Designing a nanobody against programmed cell death protein 5

The starting design is a nanobody that sits against a mostly helical surface of programmed cell death protein 5 from Hyalella azteca. All structures and binding effects here come from computation, not experiment.

Starting nanobody: QVQLVESGGGLVQAGGSLRLSCAASGFTINDYTVWWYRQAPGKEREWVAAINDDGSRTWYADSVKGRFTISRDNAKNTVYLQMNSLKPEDTAVYYCNVQRVTPSLSLNSYWGQGTQVTVSA

Target: MRSQAQQQEQQERETTKKSIIGQVLSQEAAARLNTICLAKPDKGKQLEAFIINLATSGRLMGKMSEPELISIVEQLNKQTSKNTKVKFDRRRAALDSDSD

Computed backbone of the complex, before any changes:
Amino acid sequence: MRSQAQQQEQQERETTKKSIIGQVLSQEAAARLNTICLAKPDKGKQLEAFIINLATSGRLMGKMSEPELISIVEQLNKQTSKNTKVKFDRRRAALDSDSD
Amino acid sequence: QVQLVESGGGLVQAGGSLRLSCAASGFTINDYTVWWYRQAPGKEREWVAAINDDGSRTWYADSVKGRFTISRDNAKNTVYLQMNSLKPEDTAVYYCNVQRVTPSLSLNSYWGQGTQVTVSA
Repeated sequence: MRSQAQQQEQQERETTKKSIIGQVLSQEAAARLNTICLAKPDKGKQLEAFIINLATSGRLMGKMSEPELISIVEQLNKQTSKNTKVKFDRRRAALDSDSD
Repeated sequence: QVQLVESGGGLVQAGGSLRLSCAASGFTINDYTVWWYRQAPGKEREWVAAINDDGSRTWYADSVKGRFTISRDNAKNTVYLQMNSLKPEDTAVYYCNVQRVTPSLSLNSYWGQGTQVTVSA
């Protein structure tokens, strides 16, 4: 009973996230996001969280177009590559230094 | 104070040209993707053109491709939109917008106040 209620609540949260994303992306942007999620699930989740944060903080001024999504993806990849390079160049004990 | 100021709008006959400028003050545009949007009366704001931080990538909406050219001059902290072969349907308020994903993975963004472009038949 507790396990079923928890699974239903989690499923509702995922449905709400997908609904928000569907409301704030153009059709072409949503198709691009789906392709990213299929090919790179971790990157897709990062991007979904980023988009939801924009939508809920009132930073979107309409539906996000595919070029806008691509620009964000490219910038996120630059930040991820930069964080990976910093971790590689430093010992394991310095991992916390890649925040900010 | 952070500010984006568009200029170069005005009234022009169909087939004419205008060059819009977007000048930033209080910050540098070097790390920002710069977007031009437009909004005609009674319509949704739509993106028109964009240029990434170092100018290596540009985007154009199909409706303006081949007629508009976006460029940036990071030394002057300014982005330009050259608009050629203008049509009455290009009539709108044009806005510049800058966007950057921060190291903390949030979006930093600023908008200008807009410049009117009117294309008469």

Numbering is sequential along each chain, not by an antibody scheme. The binder's W35, Y37, W47 and W59 gather around target P67, E68 and S71, while its T33 hydrogen-bonds to target S71 and Q75. In CDR2, D53 and R57 form salt bridges with target K78 and E74. CDR3 sets V101 against target F50, Q75 and L76, L105 against Q79, and L107 against L54. Each trial substitutes binder residues in the reference, the best design so far.

Q: What do W35->R, T102->S and L105->H do?

A: The variant scores far below the reference, with no reliable binding pose. W35 lay on target P67 and E68, while L105 rested on Q79 and T102 grazed it. Charged or polar replacements may suit these packing sites poorly, but no substitution is isolated.

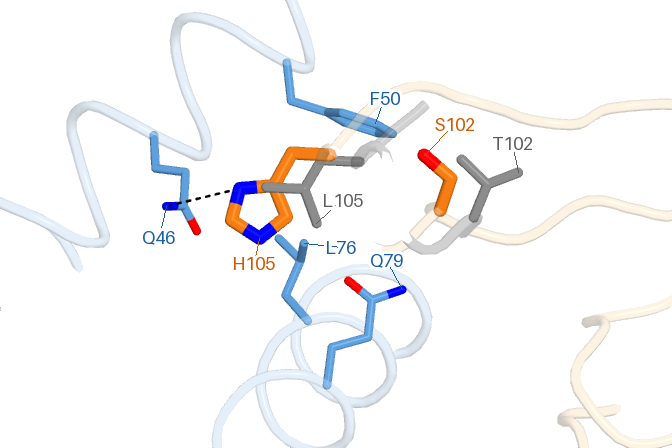
L105->H and T102->S near target Q46, F50, L76 and Q79, with old side chains gray, new ones orange and target residues blue. Here and below, any dashes link polar atoms that lie close in one sampled model; only those that persist from model to model count as bonds in the text.

Q: How do N30->D, T102->A and P103->L fare?

A: The predicted effect is strongly negative. Binder position 30 stays clear of the target, 102 still grazes target Q79, and 103 brushes Q79 and N83 instead of Q79 and D100. These faint contacts do not explain the drop.

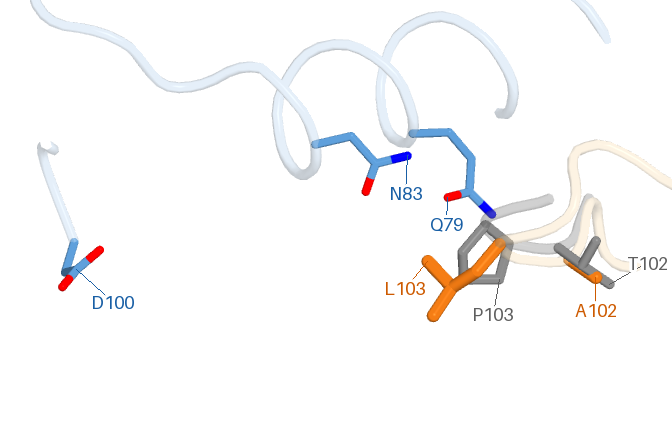
P103->L and T102->A near target Q79, N83 and D100.

Q: What follows from D53->E, P103->N and S104->N?

A: The variant scores about level with the reference, which stays. E53 keeps the salt bridge to target K78, so the longer acid appears to serve here. N103 only brushes target Q79 and N83, and position 104 makes no lasting contact.

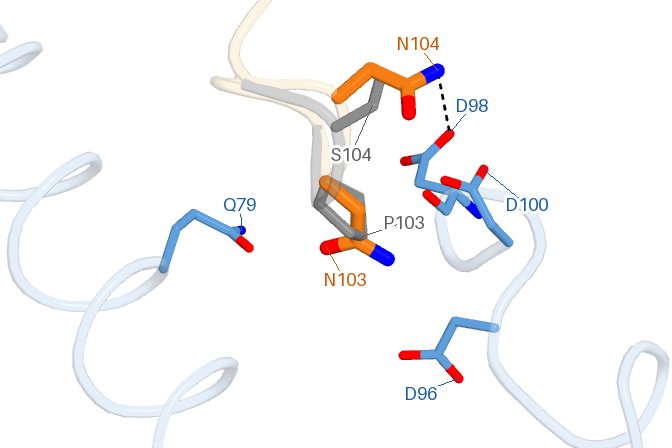
P103->N and S104->N near target Q79, D96, D98 and D100.

Q: What about S104->R with S106->N?

A: Predicted binding is essentially unchanged, and neither is kept. R104 finds no stable partner, and N106 adds only a faint touch of target N53 to that on F50. Both positions seem peripheral.

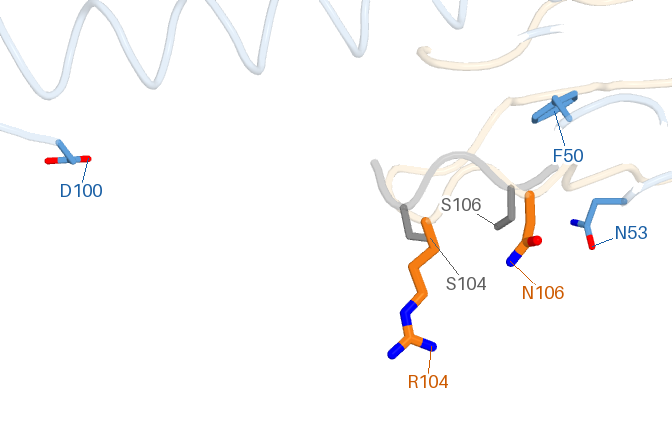
S106->N and S104->R near target F50, N53 and D100.

Q: What happens with R100->L and L107->D?

A: The pair is predicted to weaken binding greatly, and no dependable pose emerges. L107 packed on target L54, with its backbone bonded to R59, and aspartate is probably a poor partner for that leucine. The binder's R100 only grazed target Q75 but may also matter.

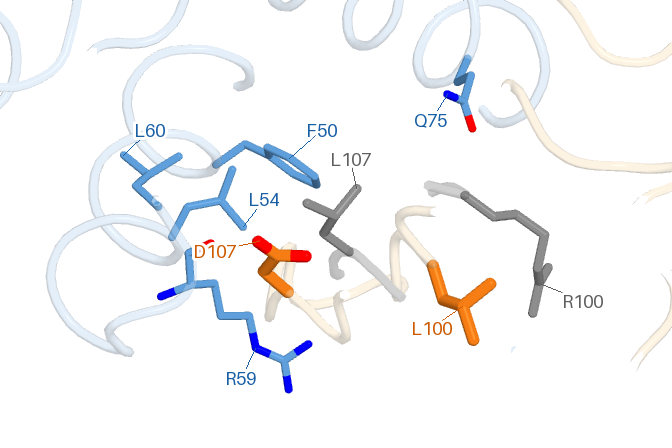
L107->D and R100->L, overlaid on the reference pose, with target F50, L54, R59, L60 and Q75.

Q: How do S104->F, L107->Y and N108->H compare?

A: The predicted effect is about neutral, so the reference stands. Y107 keeps the backbone bond to target R59 and spreads across F50, L54 and R59, suggesting room for an aromatic ring. H108 brushes R59 and F104 has no steady contact, while the binder's V101 loses its packing on target L76.

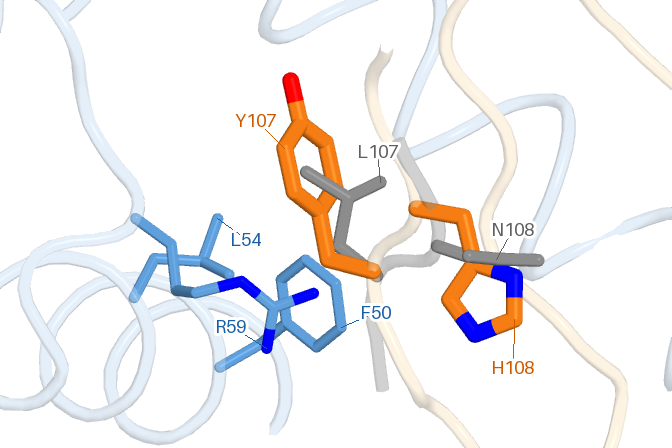
L107->Y and N108->H near target F50, L54 and R59.

Q: What comes of W35->A and S106->I?

A: This variant scores above the reference and replaces it. A35 keeps contact with target E68 but leaves P67, and I106 has no steady partner. Elsewhere, the binder's Y32 gains packing on target Q75, its Y37 bonds to the K63 backbone, and its R45 meets M61, while its T33 loses the bonds to S71 and Q75. Removing bulk may let the surfaces settle differently, though either substitution could be responsible.

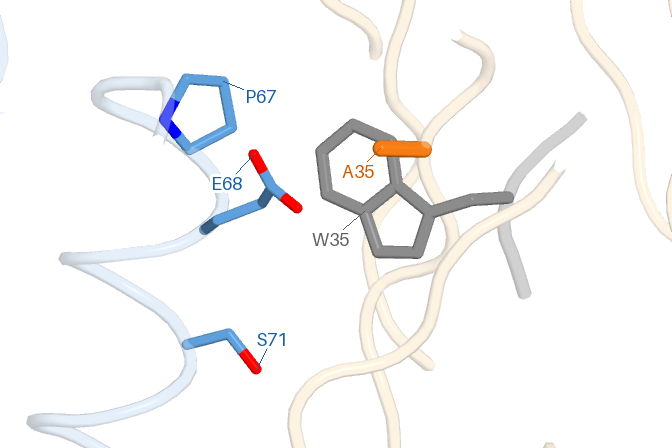
W35->A near target P67, E68 and S71.

Q: What do A35->W, T58->L and Q99->G do?

A: The predicted effect is positive, and all three enter the new reference alongside I106. The pose shifts, and the restored W35 hydrogen-bonds to target S71 and packs on I72. Q99 had engaged target M64, E68, I72 and Q75, whereas G99 merely grazes Q75, so glycine may make room for the tryptophan. L58 has no steady contact.

The binder's T33 regains target Q75 and its Y37 trades K63 for R59, while its Y32 and W47 lose packing on target Q75 and S65, respectively.

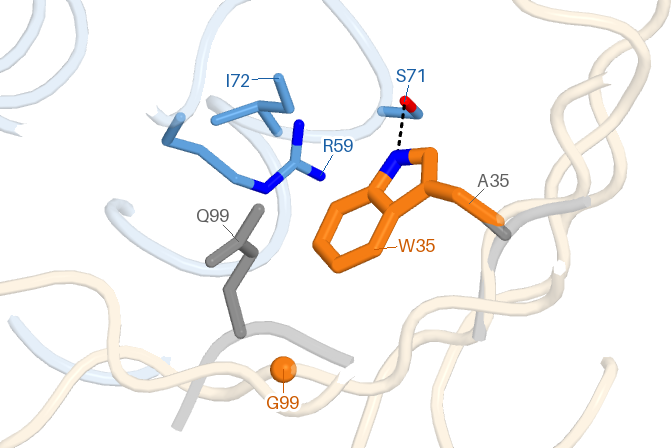
Q99->G and A35->W, with the earlier binder overlaid on the new pose, near target R59, S71 and I72.

Q: How do D53->K, R57->N and W59->V fare?

A: They are predicted to weaken binding sharply, leaving no credible pose. Lysine puts a positive charge where D53 paired with target K78. The other substitutions shrink R57, which lay on target E74, and W59, which covered I70, S71 and E74. Repulsion and lost packing could both contribute.

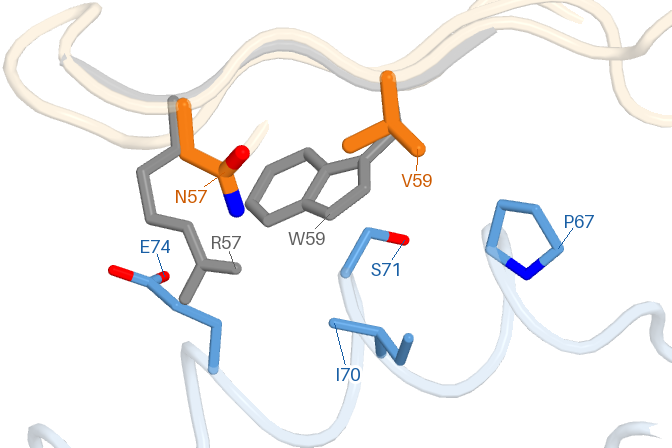
W59->V and R57->N, overlaid on the reference pose, with target P67, I70, S71 and E74.

Q: What is the effect of N52->S with R100->Q?

A: The variant falls far below the reference and has no reliable pose. N52 packed on and hydrogen-bonded to target E74, which serine may be too short to reach. The binder's R100 only brushed target Q75, but its replacement again accompanies a large drop.

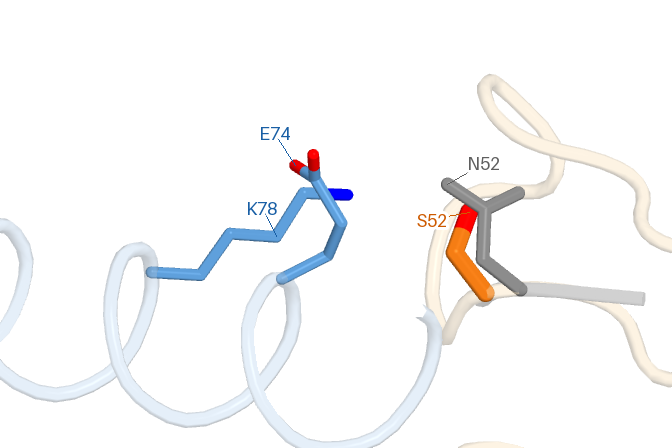
N52->S near target E74 and K78.

Q: What happens with L105->E and S109->T?

A: The predicted effect is heavily negative. L105 packed on target Q46, L76 and Q79, whereas E105 only hydrogen-bonds to Q46. T109 grazes target L54 instead of R59. As the pose shifts, the binder's Y37 and N97 lose target R59, though its D31 gains a salt bridge to K82 and its T33 and W35 add contacts with Q75. These apparently cannot make up for the losses.

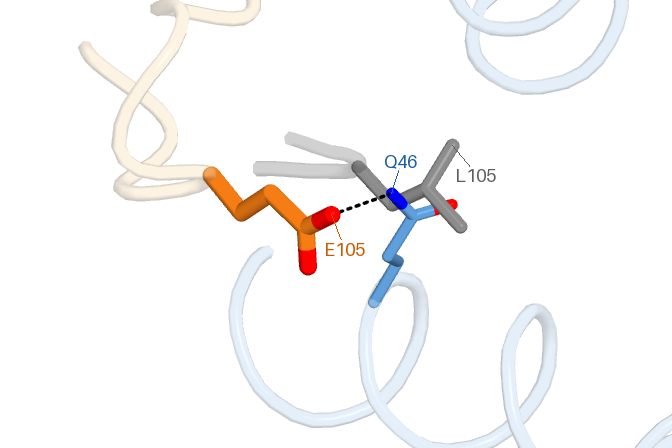
L105->E near target Q46, with the earlier binder overlaid on the new pose.

Q: What about Y32->Q and R57->M?

A: The pair scores far below the reference. The binder adopts a different pose, with M57 on target K17 and I52 rather than E74, and Q32 lacking the light touch Y32 had on Q75. Losing arginine beside an acidic partner may unsettle the original placement.

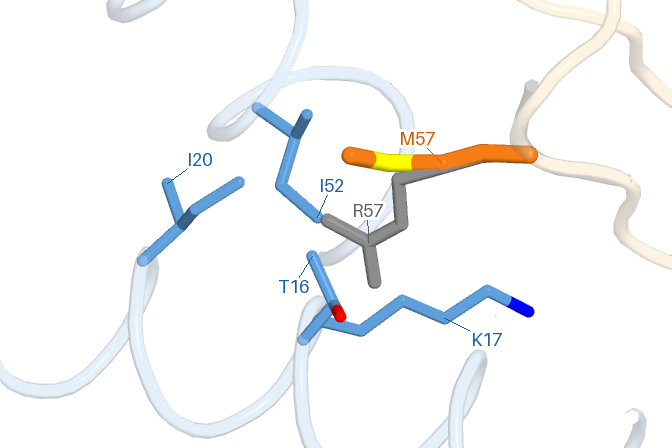
R57->M near target T16, K17, I20 and I52, with the earlier binder overlaid on the new pose.

Q: What do R100->H, L105->P and I106->L do?

A: Predicted binding weakens greatly, with no trustworthy pose. Proline removes the leucine that covered target Q46, L76 and Q79 and may distort CDR3. The binder's R100 only grazed target Q75, and its I106 only F50 and N53, so contacts say little about their share.

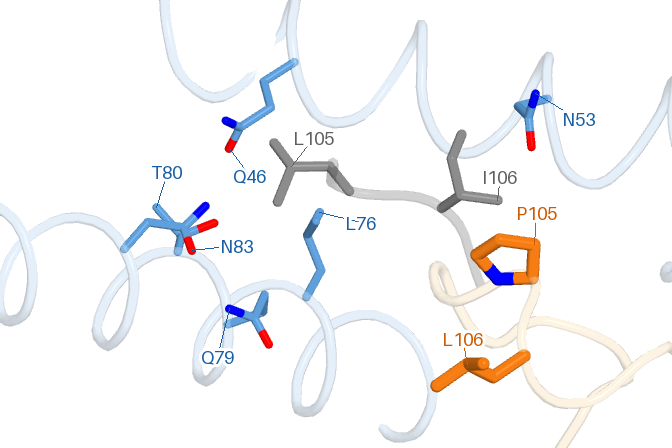
L105->P and I106->L, overlaid on the reference pose, with target Q46, N53, L76, Q79, T80 and N83.

Q: How do Y32->S, N97->H and L107->E compare?

A: The variant scores far lower, and its placement is unresolved. Y32 brushed target Q75, N97 hydrogen-bonded to R59, and L107 packed on F50, L54 and R59. As with aspartate, an acid at 107 probably suits this largely hydrophobic patch poorly, despite the nearby arginine.

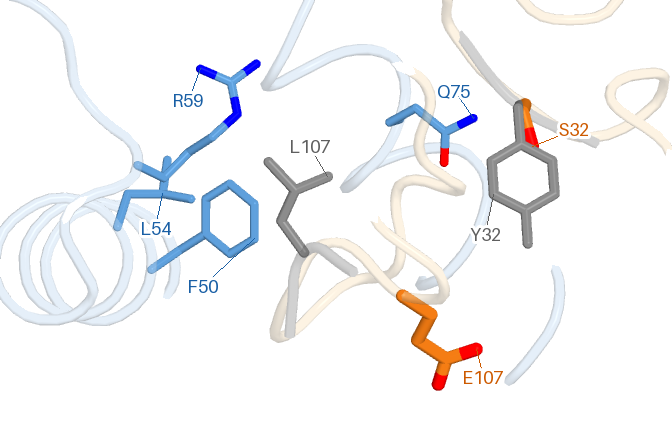
L107->E and Y32->S, overlaid on the reference pose, with target F50, L54, R59 and Q75.

Q: What follows from D31->S and D53->E?

A: The predicted effect is strongly negative, with no convincing pose. D31 bonded to target Q75 through its backbone, which serine retains, and E53 kept the K78 salt bridge in an earlier design. The contacts leave this unexplained; D31 may matter, or the shifted pose may be less tolerant at 53.

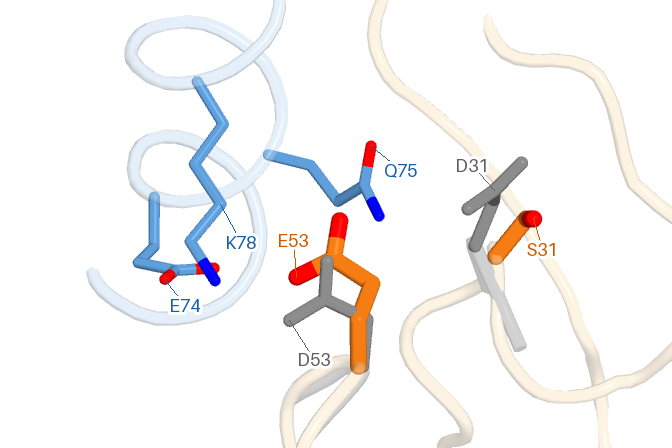
D53->E and D31->S, overlaid on the reference pose, with target E74, Q75 and K78.

Q: What comes of T33->G with N52->F?

A: This pair is predicted to weaken binding severely, and no pose is dependable. T33 bonded to and packed on target Q75, as N52 did with E74. Neither replacement has a side chain able to make those hydrogen bonds, which may explain the loss.

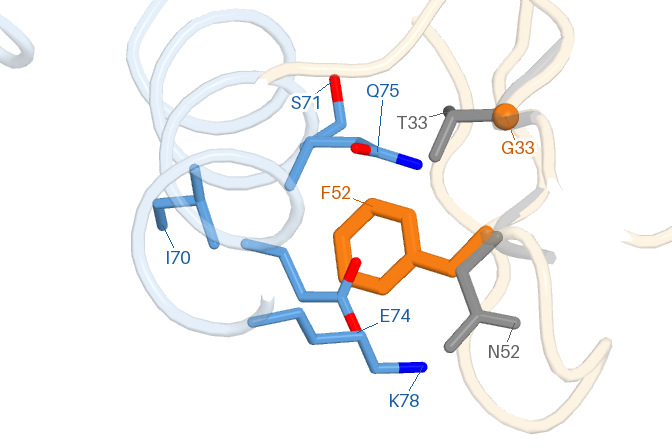
N52->F and T33->G, overlaid on the reference pose, with target I70, S71, E74, Q75 and K78.

Q: How do N52->D and V101->D fare?

A: The variant scores far below the reference, without a reliable pose. D52 would face the like charge of target E74, the partner of N52. D101 would bring charge to where valine nestled among target F50, Q75, L76 and Q79. Either could be costly.

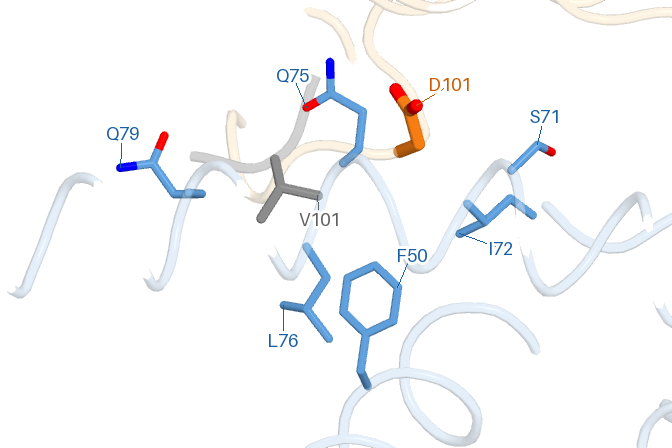
V101->D, overlaid on the reference pose, with target F50, S71, I72, Q75, L76 and Q79.

The best design carries T58->L, Q99->G and S106->I, with W35 restored. It scores above the start, and its predicted interface is moderately confident.

Final nanobody: QVQLVESGGGLVQAGGSLRLSCAASGFTINDYTVWWYRQAPGKEREWVAAINDDGSRLWYADSVKGRFTISRDNAKNTVYLQMNSLKPEDTAVYYCNVGRVTPSLILNSYWGQGTQVTVSA

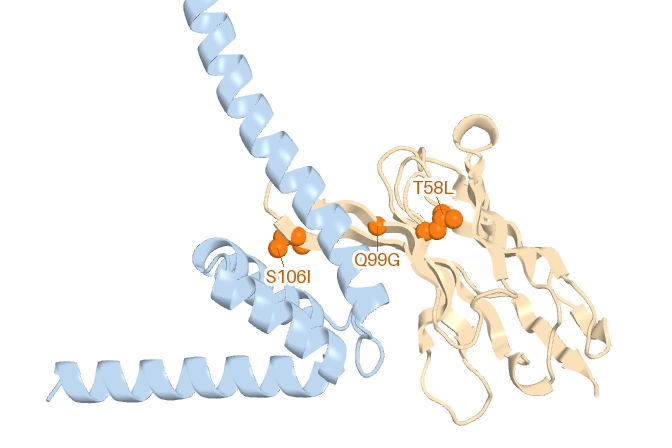
The final complex, with the target pale blue, the binder pale orange and side chains that differ from the start as orange spheres.

The predictions favor hydrophobic CDR3 side chains at binder positions 101, 105 and 107, covering target F50, L54, L76 and Q79; tyrosine also appears to fit at 107. Along the neighboring helical face, they favor binder W35 and W59 around target I70, S71 and I72, with glycine at 99 possibly giving W35 space. Polar partners complete the site: binder T33 for target Q75, N52 and R57 for E74, D53 for K78, and Y37 and N97 for R59. Binder positions 104 and 106 seem tolerant.

The predictions disfavor acids at binder positions 101, 105 and 107, and like charges facing target E74 or K78. They also suggest caution in replacing the binder's Y32, R100 and T102, despite their slight contacts. Since every trial combines substitutions, these preferences for single positions remain inferences.